Engineer: How does a binder grip a site where greasy helix surfaces lie beside glycine-rich loops, exposed backbone and acidic side chains? That is the problem on this DUF937 domain-containing protein from Pseudomonadota.

The target sequence: MDIMELGASMLSEKLGIDLDPSAVGSALSGLLSNAEGQIDFAGIASKMASSGDLGAIVGSWLGDGENSPISAESLSSIFGSDKLAEFADRLGTDAETATSGLADVLPQMMDKSSSGGSLLDMAGGAGGLLGAAKSLFG

The starting 74-residue minibinder: SNMSPAALAAAKEHAVVELIFEHKSMLRRHRDHGEVSLEEIREFRRELMGFIDRLLPEQRRRALNLLEAVDKNQ

Predicted complex (target, then binder):
Amino acid sequence: MDIMELGASMLSEKLGIDLDPSAVGSALSGLLSNAEGQIDFAGIASKMASSGDLGAIVGSWLGDGENSPISAESLSSIFGSDKLAEFADRLGTDAETATSGLADVLPQMMDKSSSGGSLLDMAGGAGGLLGAAKSLFG
Amino acid sequence: SNMSPAALAAAKEHAVVELIFEHKSMLRRHRDHGEVSLEEIREFRRELMGFIDRLLPEQRRRALNLLEAVDKNQ
Repeated sequence: MDIMELGASMLSEKLGIDLDPSAVGSALSGLLSNAEGQIDFAGIASKMASSGDLGAIVGSWLGDGENSPISAESLSSIFGSDKLAEFADRLGTDAETATSGLADVLPQMMDKSSSGGSLLDMAGGAGGLLGAAKSLFG
Repeated sequence: SNMSPAALAAAKEHAVVELIFEHKSMLRRHRDHGEVSLEEIREFRRELMGFIDRLLPEQRRRALNLLEAVDKNQ
């Protein structure tokens, strides 16, 4: 199952949203993707890891144990209030409700994702990803 | 590359975090489906550690913490 389809389904269920699943997925993509339109969980994780409190939280999401909760304030710090407001508008709800739904869904999406970002897609698997990293490090 | 030193450092950390996600995926595929050998995982992790060691000190600390979290439940 596509990680975006999983996230959209979970978010729709948690918020009780009566929207086309593709519309919910589009809203999530608008929030979670880089400038090239590709999901960037590694970028999100890197940003969280730069803060001690958020670093422990994202670490729990990447491990197999229980996922530590994230606050709305922390989500605002990660994504910015403007992007969260746009996300809420696309879902047809207020920012508080949309952010609460995201707090429930993002940990599970990141935990279950098979990829952190676009380097894997460009590199063609684990060996290619190592090659891309080697090129970057020189 | 014509990247600034700061941009290059950020790109390196981002690449290392993508490798950590792949390491997580390999561990889970091995445990859940028997698809990836332990030897492949160990080789990948060795390469990953080599890159982590070349990060700036604070980046290295963050990367090691994430890797430890991924490894902890294996």

Analyst: The binder's first helix runs across the site, with its second and third helices covering the flanks. Every structure and outcome here is computed, and none is measured.

Engineer: The first trial puts E13K and A15S into the binder's first helix. What happens?

Analyst: Predicted affinity falls sharply. Originally E13 only grazes target S46, and A15 target L119 and L136, yet the variant cannot be placed reliably. Such light contacts do not explain the loss. The starting design remains the running best.

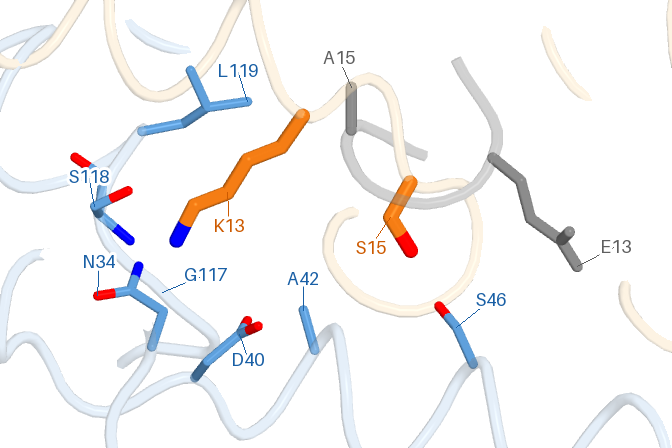
E13K and A15S overlaid on the earlier pose near target S46 and L119, with old side chains gray, new ones orange and target residues blue. Here and below, any dashes link polar atoms that lie close in one sampled model; the description keeps to bonds found in a majority of the models.

Engineer: What about L55N in a loop and A69S in the third helix?

Analyst: That design is predicted to bind worse. Position 55 trades packing against target F137 for a hydrogen bond to the backbone of target G138, while position 69 still meets target G59. Contacts around F137 rearrange, so disturbed nonpolar packing may contribute.

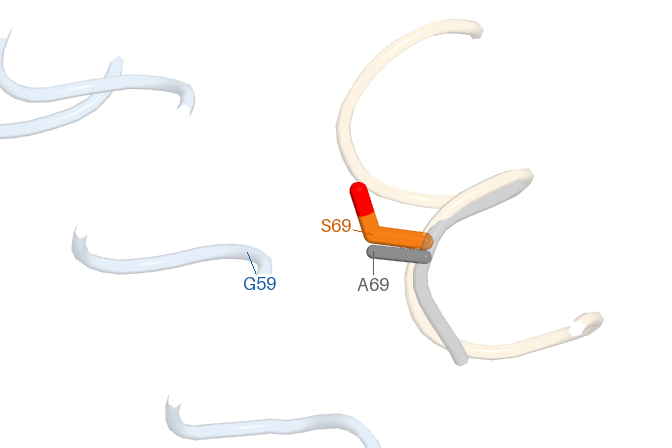
A69S beside target G59.

Engineer: And L19G with F21Y, in the first helix?

Analyst: Predicted affinity falls. L19 rests against target L129 and L130, whereas glycine hardly reaches L130 and generally destabilizes helices. Y21 keeps much of the phenylalanine's pocket and hydrogen-bonds to the backbone of target M110. Losing the leucine is a plausible cause, though neither substitution is isolated.

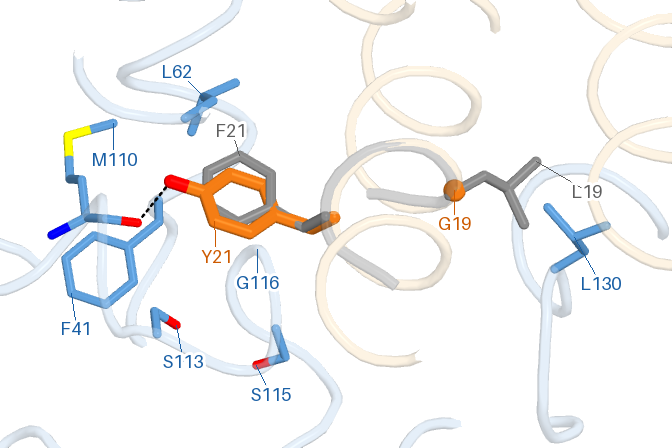
F21Y and L19G with target F41, L62, M110 and L130.

Engineer: How do F44K and R54M fare in the second helix?

Analyst: The variant is predicted to bind worse. F44 covers target A126 and L130, but lysine only brushes L130. M54 still lies against target F137 but loses the arginine's hydrogen bond to its backbone. Either loss could matter.

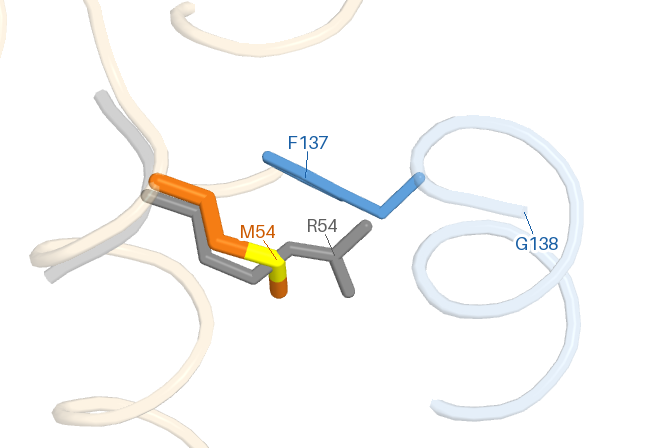
R54M beside target F137 and G138.

Engineer: What if F21Y comes with A69P?

Analyst: Predicted affinity falls steeply, and no dependable pose emerges. In the running best, F21 nestles among target F41, A45, L62 and M110, and A69 meets target G59. Proline may distort the third helix, but tyrosine has now appeared in two losing pairs and could share the blame.

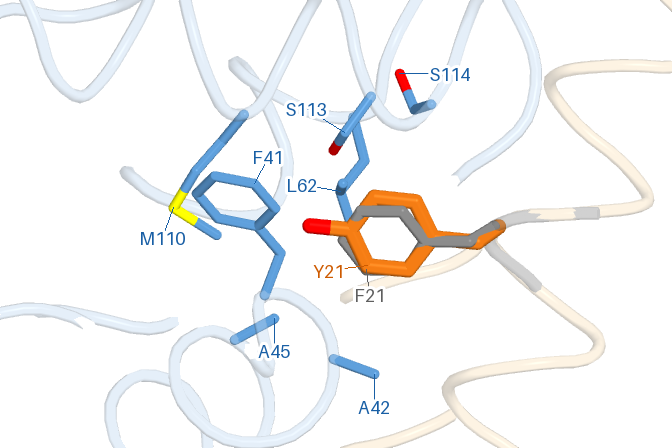
F21Y among target F41, A45, L62 and M110.

Engineer: What do R62G and V70P do in the third helix?

Analyst: They lower predicted affinity. R62 lies against target A49 and S50, and V70 against target L62, while their replacements scarcely touch the target. Glycine and proline both suit helices poorly, so the cost may involve shape as well as packing.

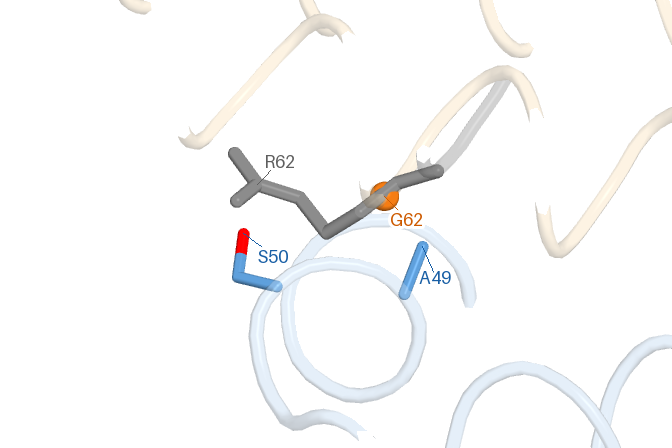
R62G near target A49 and S50.

Engineer: And L8M in the first helix with L66E in the third?

Analyst: This pair is predicted to bind far worse. L8 skims target L136, and L66 sits loosely over target A49, V58 and L62. The variant has no trustworthy pose, but a carboxylate facing that nonpolar patch would probably shed water without gaining a partner.

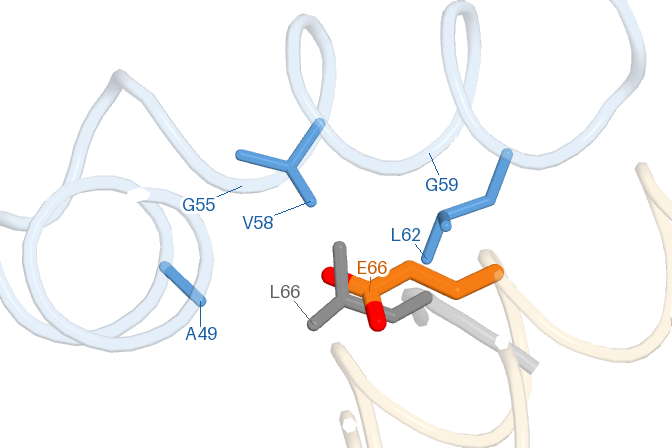
L66E near target A49, V58, G59 and L62.

Engineer: What comes of E22M in the first helix and D71E in the third?

Analyst: Predicted affinity rises, and both substitutions enter the running best. E22 holds a charge against target A126 and L129. Methionine keeps those contacts and also reaches target L120 and G125. Position 71 makes no lasting contact either way, so the likelier explanation is that a flexible, nonpolar side chain at 22 suits this greasy patch.

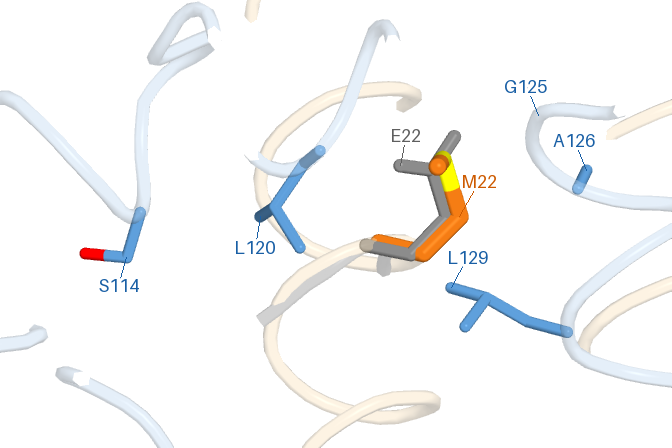
E22M with target L120, G125, A126 and L129.

Engineer: From that design, how do K12R in the first helix and V70L perform?

Analyst: Predicted affinity drops a long way. R12 keeps the lysine's packing against target L136 and F137 and adds a hydrogen bond to the L136 backbone. L70 largely loses the valine's contact with target L62. These modest shifts do not account for so large a fall.

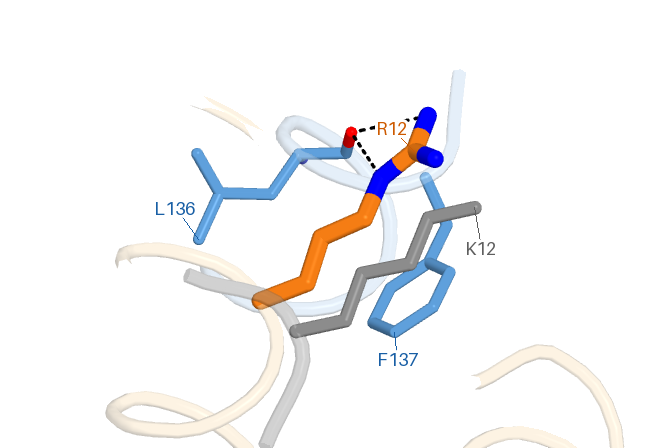
K12R beside target L136 and F137.

Engineer: What about K24R in the first helix with R62H?

Analyst: The design is predicted to bind better and becomes the running best. K24 forms a salt bridge with target D111 and hydrogen bonds with target S114 and the L62 backbone. R24 instead bonds to the backbones of target L62, M110, D111 and S113. Arginine's broad, flat end can donate hydrogen bonds in several directions, which plausibly suits these clustered carbonyls. H62 retains packing against target A49 and S50, and its share cannot be separated.

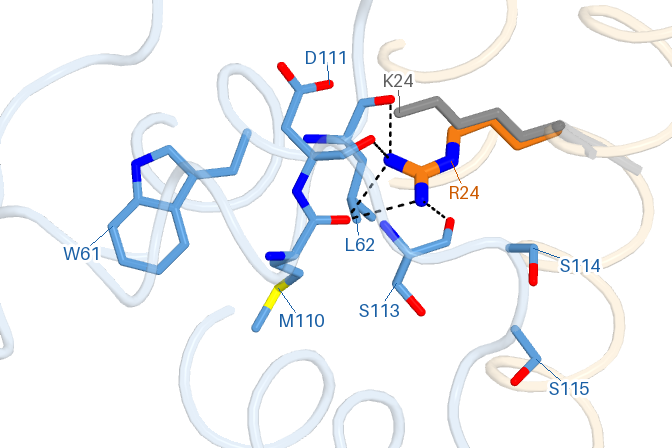
K24R among target L62, M110, D111 and S113.

Engineer: Suppose K12R is paired with F21L?

Analyst: Predicted affinity is about unchanged, so neither is kept. R12 again bonds to the backbone of target L136. L21 holds target F41 and L62 and picks up A42, giving up A45, M110, S115 and G116. A smaller hydrophobic residue seems adequate in this pocket.

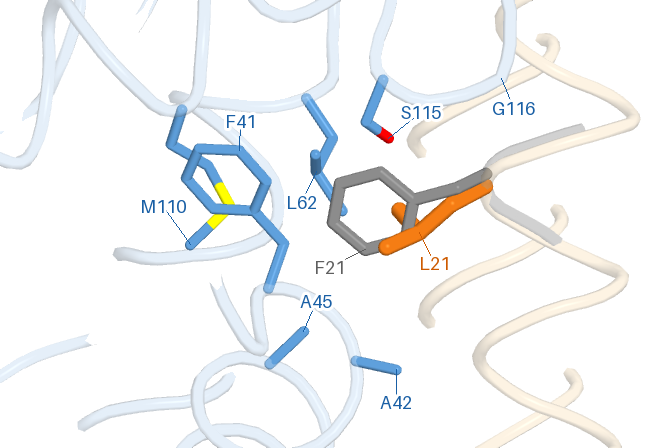
F21L with target F41, A42, L62 and M110.

Engineer: And K12R with E68R, in the third helix?

Analyst: Predicted binding holds level, and the running best stands. R12 makes the same backbone bond, and position 68 has no steady target contact with either charge. Two neutral pairs containing K12R point toward V70L as the earlier problem, although the surrounding design has since changed.

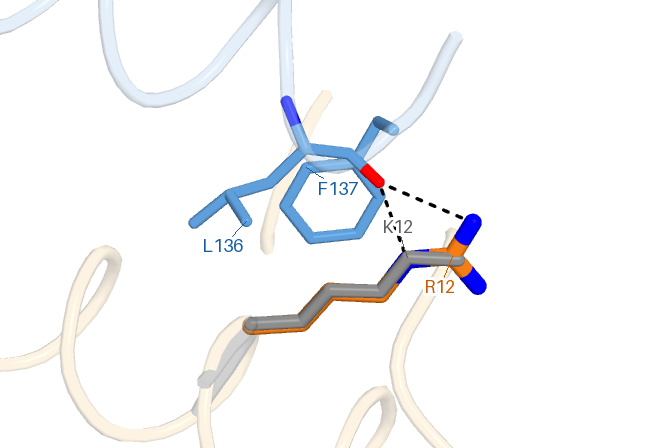
K12R next to target L136 and F137.

Engineer: How does F21L do alongside H33E in the first helix?

Analyst: It is predicted to bind about as well, and neither substitution carries forward. L21 again settles against target F41, A42 and L62, while neither residue at 33 steadily engages the target. This supports the idea that position 21 can do without an aromatic ring.

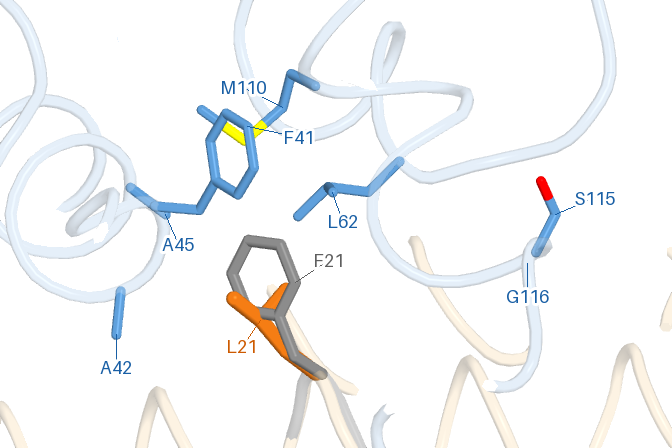
F21L among target F41, A42, A45 and L62.

Engineer: What follows from E18D in the first helix and L55Y?

Analyst: A large fall in predicted affinity. E18 hydrogen-bonds to target S118 and the backbone of target L119. Aspartate, one carbon shorter, merely rests against L119. Y55 still meets target F137, but the binder's A11, K12 and V16 lose contacts in that area. Both shorter reach at 18 and extra bulk at 55 could contribute.

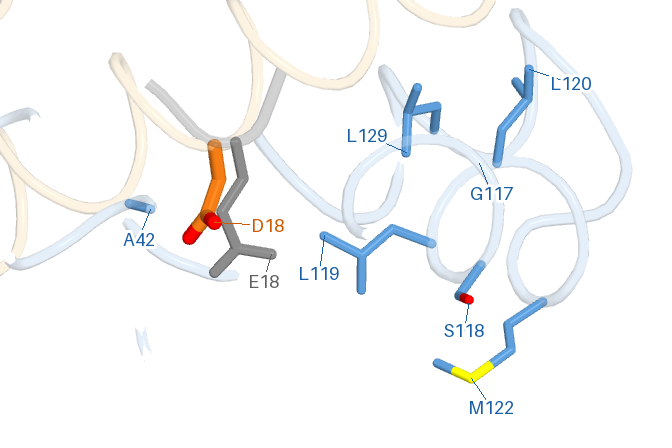
E18D near target G117, S118 and L119.

Engineer: And E13N with F51Y, the latter in the second helix?

Analyst: Predicted affinity stays much the same, as does the running best, which takes neither substitution. N13 grazes target S46 as glutamate does, and Y51 preserves the ring's packing against target A133, K134 and F137. The added hydroxyl appears tolerated here.

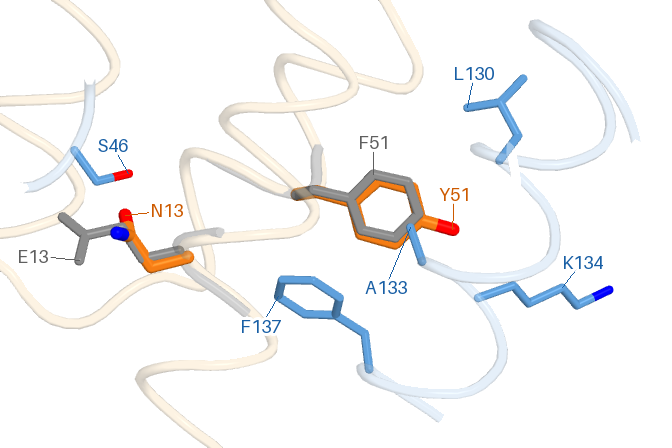
F51Y and E13N with target S46, A133, K134 and F137.

Engineer: What is the effect of E18P and R31Q, both in the first helix?

Analyst: The variant is predicted to bind much worse. P18 touches target A42 and L129 but loses the glutamate's hydrogen bonds, and Q31 gives up the salt bridge to target D64. The binder's H14 also loses its bond to target D40, consistent with proline disturbing the helix.

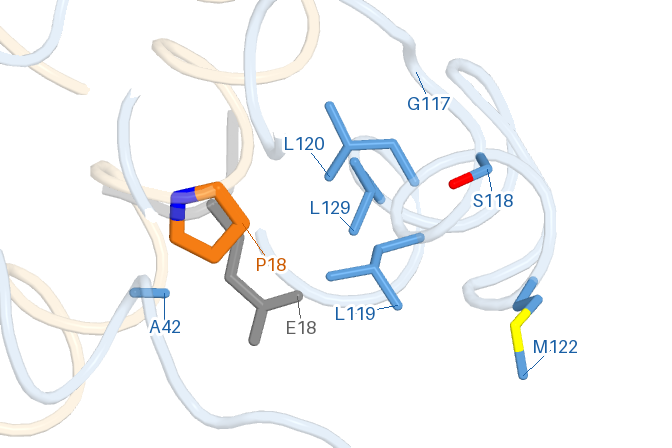
E18P near target A42, S118, L119 and L129.

Engineer: How about A15E with L19I?

Analyst: Predicted affinity falls. A15 only skirts target L136, whereas E15 presses a charge against target A133 and L136. I19 keeps target L130 but loses L129. A carboxylate on a nonpolar surface and a differently branched side chain are both plausible costs.

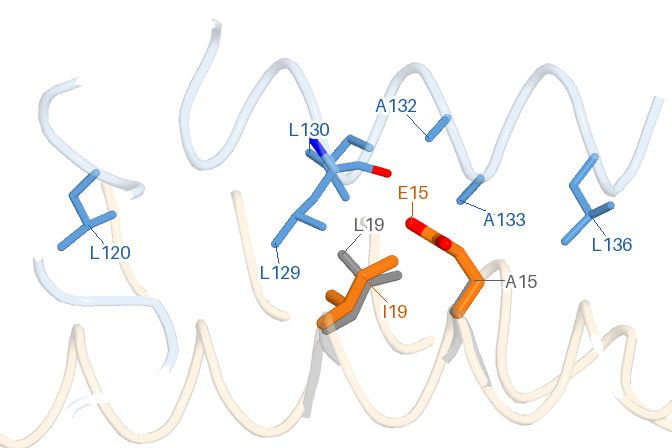
L19I and A15E with target L129, L130, A133 and L136.

Engineer: Which design is best overall?

Analyst: The one carrying E22M, K24R, R62H and D71E. It is predicted to bind far better than the start, and its interface is modelled with confidence.

Its sequence: SNMSPAALAAAKEHAVVELIFMHRSMLRRHRDHGEVSLEEIREFRRELMGFIDRLLPEQRRHALNLLEAVEKNQ

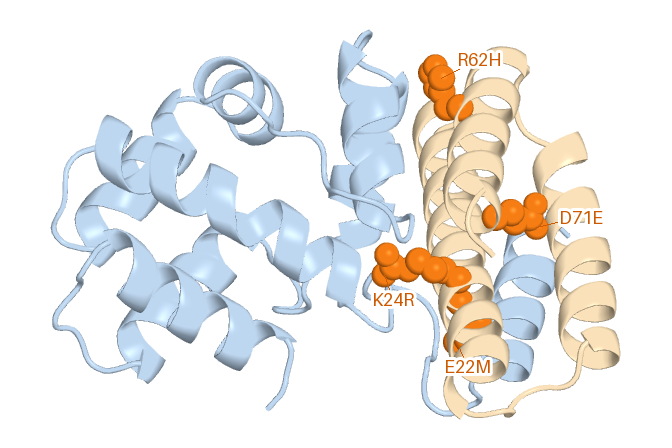
The whole final complex, with the target pale blue, the binder pale orange and side chains that differ from the start as orange spheres.

Engineer: So what does this target want from a binder?

Analyst: The predictions favor a first helix that combines nonpolar packing with long polar side chains. That means leucine at 19 and methionine at 22 for the patch around target L129, and phenylalanine or leucine at 21 against target F41 and L62. For the loops, they favor glutamate at 18 reaching target S118 and L119, arginine at 24 bonding to backbone, and arginines at 28 and 31 facing the acidic patch of target D64 and D111.

On the flanks, they favor aromatic rings at 44 and 51, leucine at 55 against target F137, and compact nonpolar residues at 69 and 70. Because the substitutions come in pairs, these individual preferences are inferences. The predictions argue against proline or glycine in the contacting helices, a shorter side chain at 18, and charges at 15, 44 or 66, where the binder faces nonpolar surface.